Engineer: The surface this binder covers combines a helix bearing a tryptophan and several basic residues with neighboring strands and loops. It belongs to an AlpA family transcriptional regulator from Comamonadaceae, and the design is a 94-residue minibinder.

The target sequence is: MPATAALTQPDSLLRVEPHITQRMGISRSSWWKGVKDGKFSPGIKLSPRVTVWKASEIDALIASIGK

The starting binder is: MFNFDNLDEVIDQFEDKVNDVIIARKKSEEEYKKALKELVELYLEFVEAYEKSDDKSDSERKEKKELLDDLYDILEAVAGDDAKEAIEEYRKKQ

A model of the two together, with the target as the first chain:
């Protein structure tokens, strides 16, 4: 079951809106301020106009908050 | 380049350049200021396009305005007074 779960949970690519803002419950500007302040990593350029983050990175970040 | 019929493209293009500003700042002040100037110019091109657009409904107009307000909030969050200064400089040249 863990191997099957790994196959059904591929690491997806998230945009700031709606993915990150909904998962974290913060605004676009708050997200970018966190990136600017070094709390969050800069995005990966998927293409010249598309910047994304890995879902596993965002989920790990959320799990670490409050520790 | 600017297309208000696809708000997702507007925000994607803008946020890509926001990411560039953040990366450039880690490299040098010169690269940061250049990237910020490009970001501010893009923002102001969107503002101009918004002011000239022929929207078919009040809700479409409001949705576009709210997007532009979000973009400005991002500019302030990442560059603060530097963004305000760059906007002022751009507008003096117009």
């Amino acid at each position: 079951m863990p191997a099957t779960a790994a196959l059904t949970q591929p690491d997806s690519l998230l945009r700031v809106e709606p993915h990150i803002t909904q998962r974290m419950g913060i605004s676009r500007s708050s997200w970018w301020k966190g990136v600017k302040d070094g709390k969050f990593s800069p995005g990966i350029k998927l293409s010249p106009r598309v910047t994304v983050w890995k879902a596993s990175e965002i989920d790990a970040l959320i799990a670490s908050i409050g520790k | 380049m600017f297309n208000f019929d696809n708000l997702d493209e507007v925000i994607d293009q803008f946020e890509d350049k926001v990411n560039d500003v953040i990366i450039a700042r880690k490299k040098s002040e010169e690269e940061y200021k250049k990237a910020l100037k490009e970001l501010v110019e893009l923002y102001l091109e969107f503002v101009e396009a918004y002011e000239k657009s022929d929207d078919k409904s009040d809700s479409e107009r409001k949705e576009k305005k709210e997007l532009l307000d979000d973009l400005y909030d991002i500019l302030e969050a990442v560059a603060g007074d530097d963004a305000k200064e760059a906007i002022e400089e751009y507008r003096k040249k117009q």

How do they meet?

Analyst: Every structure and every effect on binding here comes from computational prediction, with nothing measured. The binder's first helix runs across target Trp32 and reaches the strand residues Lys45 and Thr51. Its third helix lies against the target helix, from Arg28 to Lys36. Each variant is compared with the template, the best design so far.

Engineer: In the binder's first helix, Ile11 touches target Arg28, Glu15 meets target Val16 and hydrogen-bonds to Trp32, and Val18 rests on that tryptophan. What about Ile11 to Val, Glu15 to Val and Val18 to Pro together?

Analyst: Predicted affinity is far lower, and no reliable binding arrangement emerges. Proline probably disturbs the helix, and Val15 cannot make the side-chain hydrogen bond, but the blame cannot be divided.

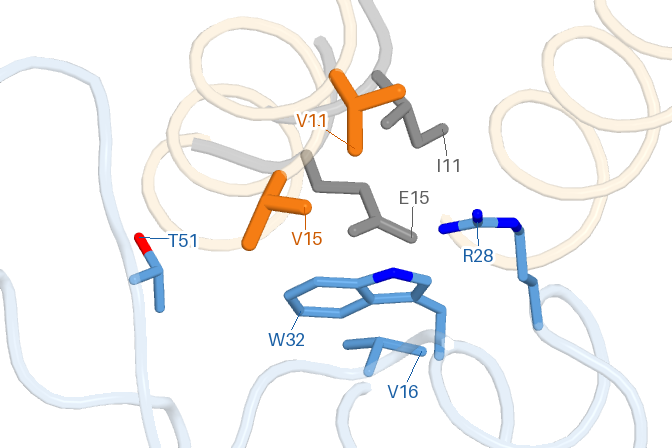
Glu15 to Val and Ile11 to Val are overlaid on the template, with old side chains gray, new ones orange, and target Val16, Arg28, Trp32 and Thr51 blue. The close-ups each come from a single predicted structure, whose polar contacts are dashed; a bond that most other predictions lack is treated as absent in the text.

Engineer: Binder Asp16 forms a salt bridge with target Lys45, touches Arg49 and hydrogen-bonds to Thr51. How does Asp16 to Thr fare?

Analyst: It is computed to be favorable and becomes the template. Threonine gives up the salt bridge but still touches Lys45 and Arg49, keeps the Thr51 bond, and adds hydrogen bonds to the target backbone at Arg49, Val50 and Thr51. Its hydroxyl can both donate and accept, which likely suits this exposed backbone. Binder Glu15 also gains contact with target Arg28.

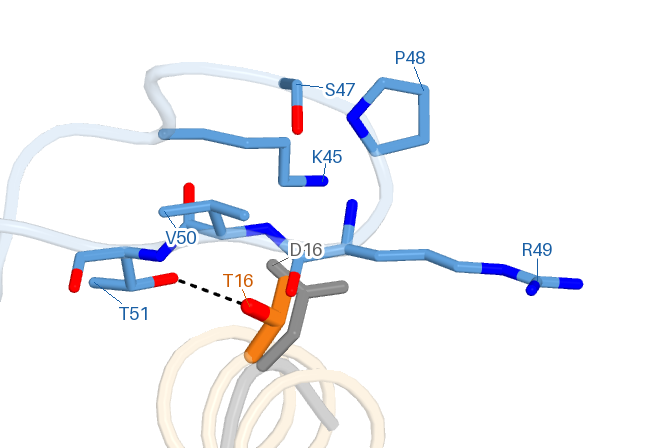
Asp16 to Thr is shown beside target Lys45, Arg49, Val50 and Thr51.

Engineer: What happens with Val18 to Asn, where the binder leans on target Trp32?

Analyst: That replacement is computed to be strongly unfavorable, leaving the binder's placement uncertain. A polar amide is probably a poor partner for the indole ring here.

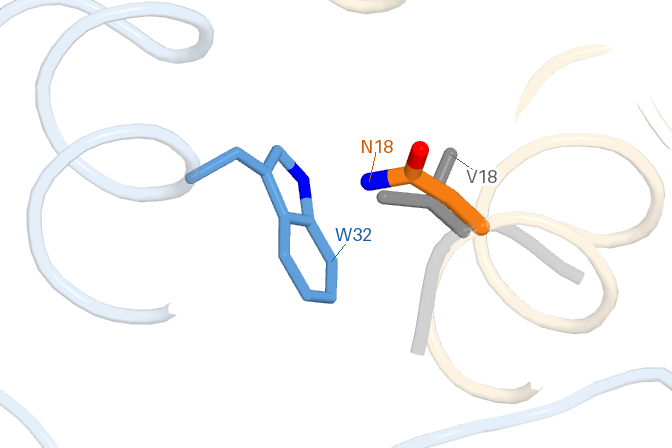
Val18 to Asn is overlaid on the template next to target Trp32.

Engineer: Binder Glu15 now touches target Val16, pairs with Arg28 and hydrogen-bonds to Trp32. And Glu15 to Asp?

Analyst: Predicted affinity is higher, so Asp15 is carried forward. It keeps the salt bridge and hydrogen bond while letting go of Val16. Target Arg28 gains a salt bridge with binder Asp70 and loses its packing against Ile11. The shorter acid may hold that arginine where both binder helices can reach it.

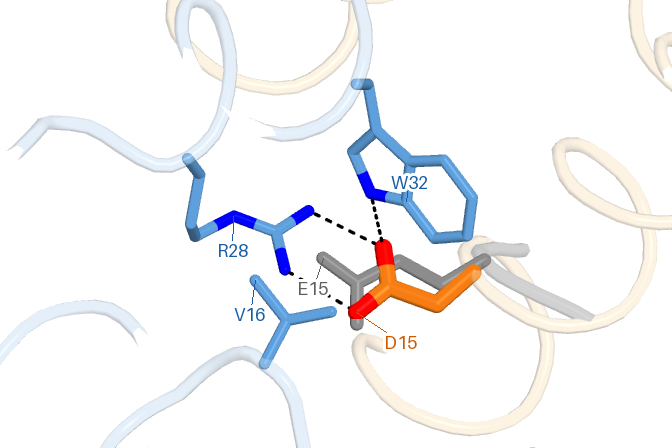
Glu15 to Asp appears with target Val16, Arg28 and Trp32.

Engineer: Lys34, in the binder's second helix, has no lasting target contact. What does Lys34 to Asn do?

Analyst: Predicted affinity is about the same, and the template stays. The asparagine makes no steady contact either, which likely explains it.

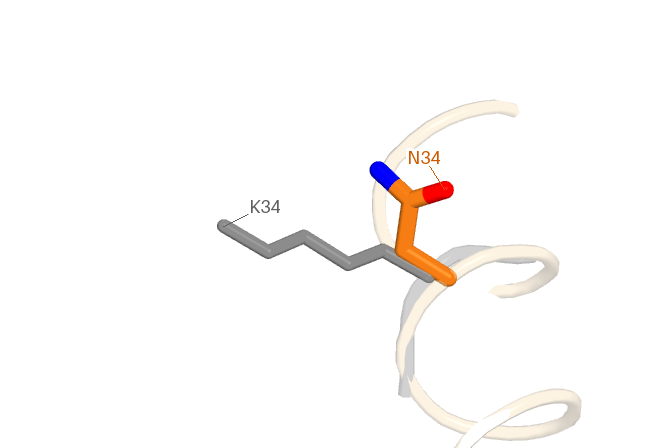
Lys34 to Asn is shown with no target residue close enough to draw.

Engineer: Binder Val18 and third-helix Val78 both touch target Trp32, and Val78 also meets Lys36. What about Val18 to Gly with Val78 to Ile?

Analyst: The pair is computed to be unfavorable and is dropped. Gly18 only grazes Trp32, while Ile78 keeps the tryptophan but loses Lys36. Reduced cover on the ring is a plausible cause, though either replacement could contribute.

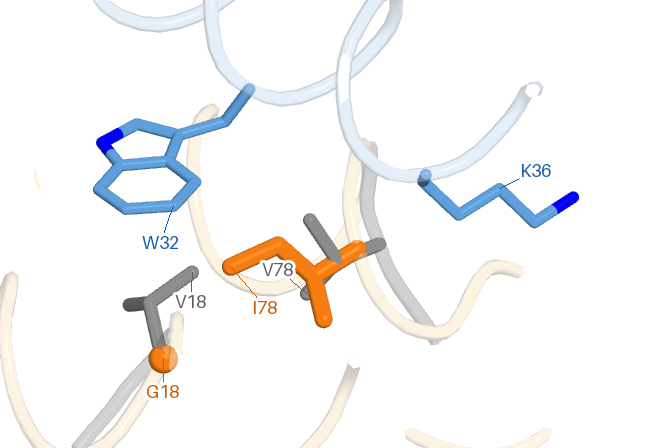
Val78 to Ile and Val18 to Gly appear with target Trp32 and Lys36.

Engineer: Binder Phe2, in a loop, has no steady contact, while first-helix Ile22 sits against target Trp32, Val35 and Lys36. How do Phe2 to Tyr and Ile22 to Val fare?

Analyst: Together they give higher predicted affinity, and both enter the template. Tyr2 brushes target Arg49, and Val22 keeps Val35 and Lys36 but leaves Trp32 in this model. Binder Arg25 now lies against target Lys36, and binder Asp70 against Arg28. The smaller valine may let the helix settle, but neither replacement is isolated.

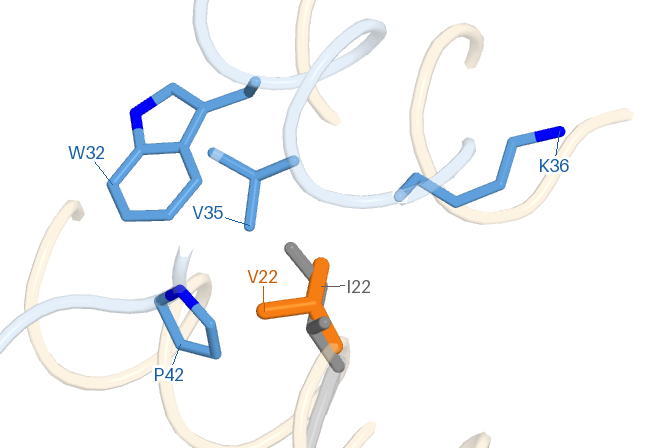
Ile22 to Val is shown among target Trp32, Val35, Lys36 and Pro42.

Engineer: Binder Met1 makes no regular contact. In the third helix, Asp70 pairs with target Arg28, and Ile74 touches Arg28, Ser29 and Trp32. What of Met1 to Gln, Asp70 to Glu and Ile74 to Thr?

Analyst: This variant is computed to be favorable, and all three are kept. Gln1 stays free, Glu70 loses Arg28 and sits near the like-charged target Glu17, and Thr74 retains only Trp32. Binder Ala77 gains target Ser29, while binder Val78 loses Lys36. These contacts do not explain the gain.

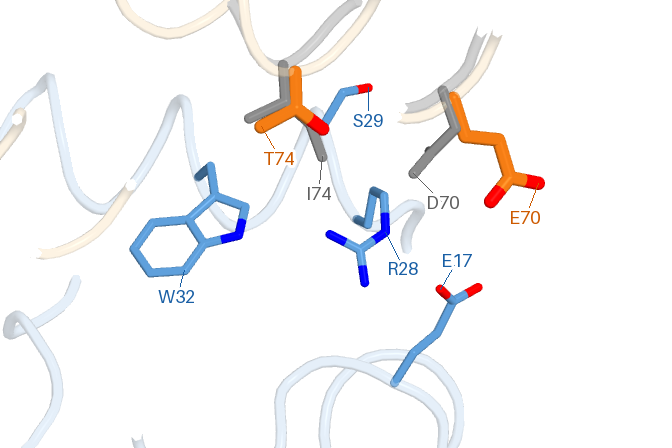
Ile74 to Thr and Asp70 to Glu appear with target Glu17, Arg28, Ser29 and Trp32.

Engineer: Binder Val18 still rests on target Trp32. What about Val18 to Leu?

Analyst: Predicted affinity is much lower, with no dependable model of the complex. Leucine is nonpolar too, so shape probably matters as well as polarity, and the space seems to fit a compact valine.

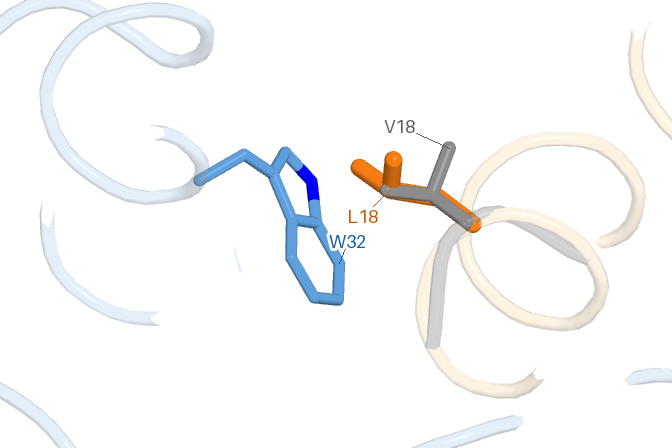
Val18 to Leu is overlaid on the template beside target Trp32.

Engineer: Binder Thr16 hydrogen-bonds to the target backbone from Arg49 to Thr51. How does Thr16 to Ile compare?

Analyst: It is computed to be very unfavorable, and the binder cannot be placed with confidence. Isoleucine keeps the branching but lacks the hydrogen-bonding oxygen that both threonine and aspartate offer, which is the likely problem.

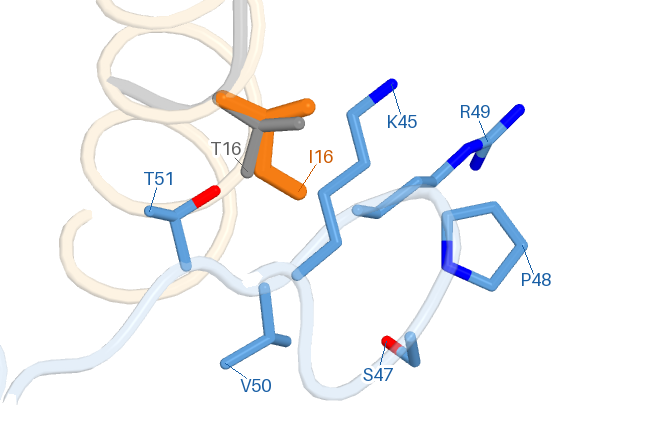
Thr16 to Ile is overlaid on the template near target Lys45, Arg49, Val50 and Thr51.

Engineer: Gln13, in the binder's first helix, lies against target Arg49. And Gln13 to Ala?

Analyst: The computed effect is neutral, so Gln13 stays. Ala13 makes a backbone-to-backbone hydrogen bond with Arg49, and binder Tyr2 also bonds to that arginine, perhaps offsetting the lost packing.

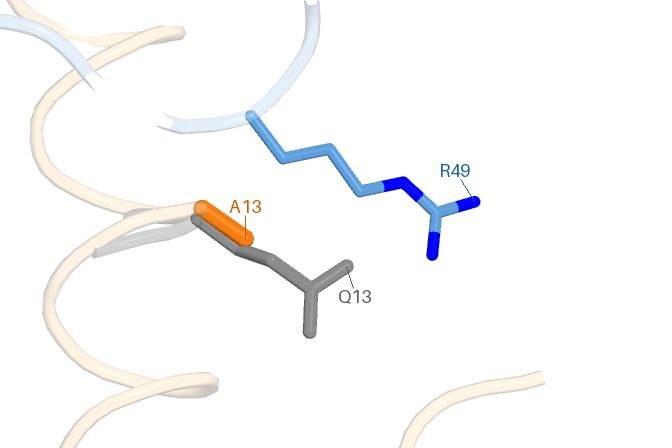
Gln13 to Ala is shown with target Arg49.

Engineer: Leu71, in the binder's third helix, just grazes target Arg28. What does Leu71 to Gly do?

Analyst: Predicted affinity hardly moves, and the template is unchanged. Gly71 has no steady contact. Binder Glu70 leaves target Glu17 to touch Arg28 and bond to its backbone, binder Ile11 meets Glu17, and binder Ala77 loses Ser29. These shifts may cancel out.

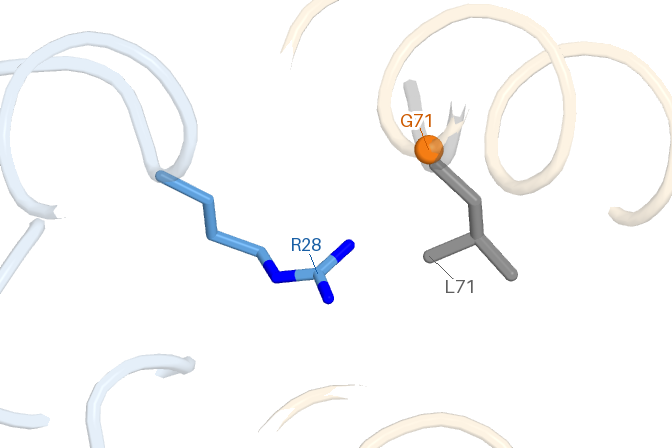
Leu71 to Gly appears beside target Arg28.

Engineer: Binder Asp15 links target Arg28 and Trp32. What about Asp15 to Thr?

Analyst: Predicted affinity is far lower, and no trustworthy arrangement appears. Aspartate and glutamate both support the interface, so the missing carboxylate is the likely cause, since a hydroxyl cannot form the salt bridge.

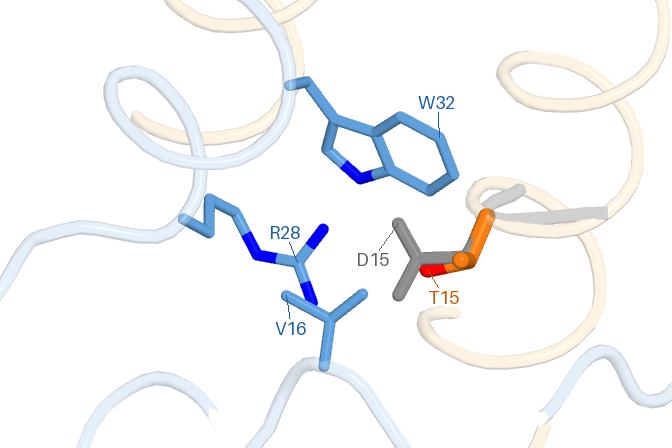
Asp15 to Thr is overlaid on the template with target Val16, Arg28 and Trp32.

Engineer: Binder Ile11 now only brushes target Glu17 and Arg28. How does Ile11 to Gly fare?

Analyst: The replacement is computed to be favorable and joins the template. The backbone of Gly11 hydrogen-bonds to Arg28, which also gains a salt bridge with binder Glu70 and packing with Leu71. Binder Thr74 reaches target Ser29. Glycine usually costs helix stability, but here it seems to clear room for the arginine.

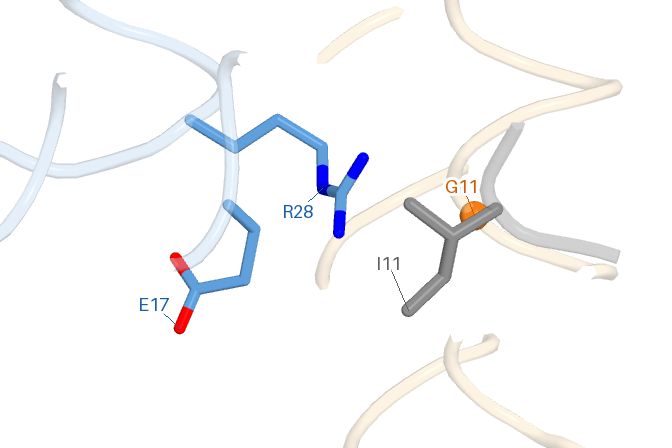
Ile11 to Gly is shown with target Glu17 and Arg28.

Engineer: Binder Asp15 contacts target Val16, Arg28 and Trp32, and Val18 adjoins the same ring. What about Asp15 to Phe with Val18 to Met?

Analyst: They are computed to be strongly unfavorable, with no convincing placement of the binder. The lost charge and added bulk probably both hurt, in line with the single replacements, though this variant cannot separate them.

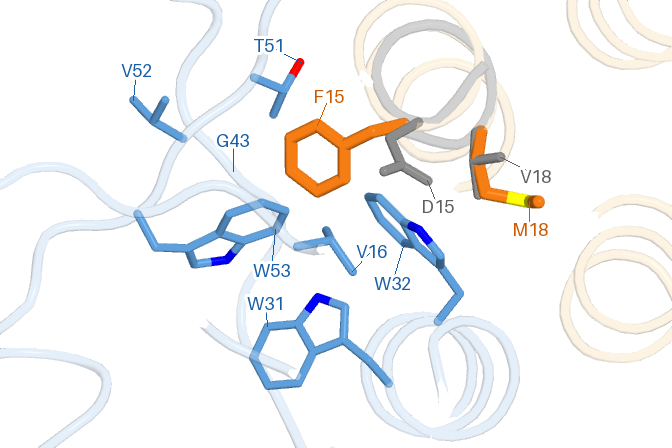
Asp15 to Phe and Val18 to Met are overlaid on the template amid target residues including Val16, Trp32, Thr51 and Trp53.

Engineer: Leu67, in the binder's third helix, has only a glancing contact with target Arg28. And Leu67 to Ile?

Analyst: Predicted affinity is essentially unchanged, so Leu67 stays. Ile67 has no lasting contact, suggesting that the original one matters little.

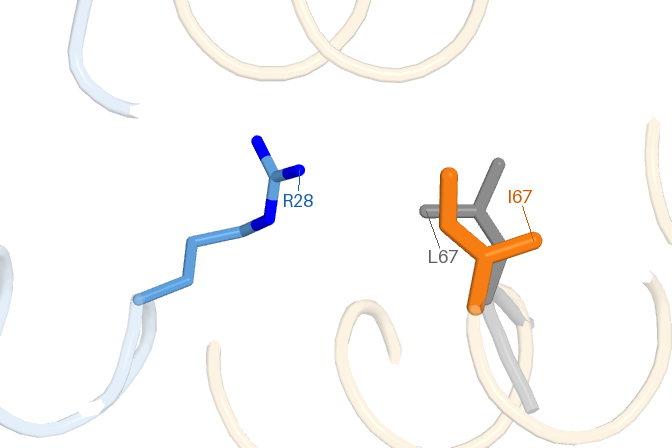
Leu67 to Ile appears near target Arg28.

Engineer: Which design is best overall?

Analyst: The template carrying Gly11, whose predicted affinity is far higher than the starting binder's. It also carries Gln1, Tyr2, Asp15, Thr16, Val22, Glu70 and Thr74.

Its sequence is: QYNFDNLDEVGDQFDTKVNDVVIARKKSEEEYKKALKELVELYLEFVEAYEKSDDKSDSERKEKKELLDELYDTLEAVAGDDAKEAIEEYRKKQ

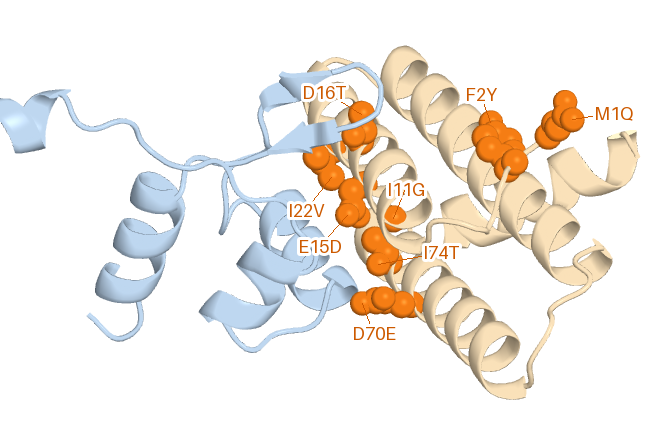
The whole complex shows the target in pale blue and the binder in pale orange, with side chains that differ from the start as orange spheres.

Engineer: What does this target want from a binder?

Analyst: The predictions favor a first helix with a short acid at position 15 for target Arg28 and Trp32, threonine at 16 for the target backbone from Arg49 to Thr51, and valine at 18 against Trp32. They favor glycine at 11, apparently leaving Arg28 room to meet binder Glu70 and Leu71. Binder Val22, Thr74 and Val78 also surround Trp32 in the best design, though their individual worth is unresolved.

Binder Asp12 and Asp20 pair with target Arg15 and Lys45, and binder Asn19 bonds to the backbone of target Gly43, but no variant tests them. Binder positions 13, 34, 67 and 71 tolerate the replacements tried. The predictions argue against removing the acid at 15, removing hydrogen bonding at 16, or putting a polar or larger side chain at 18.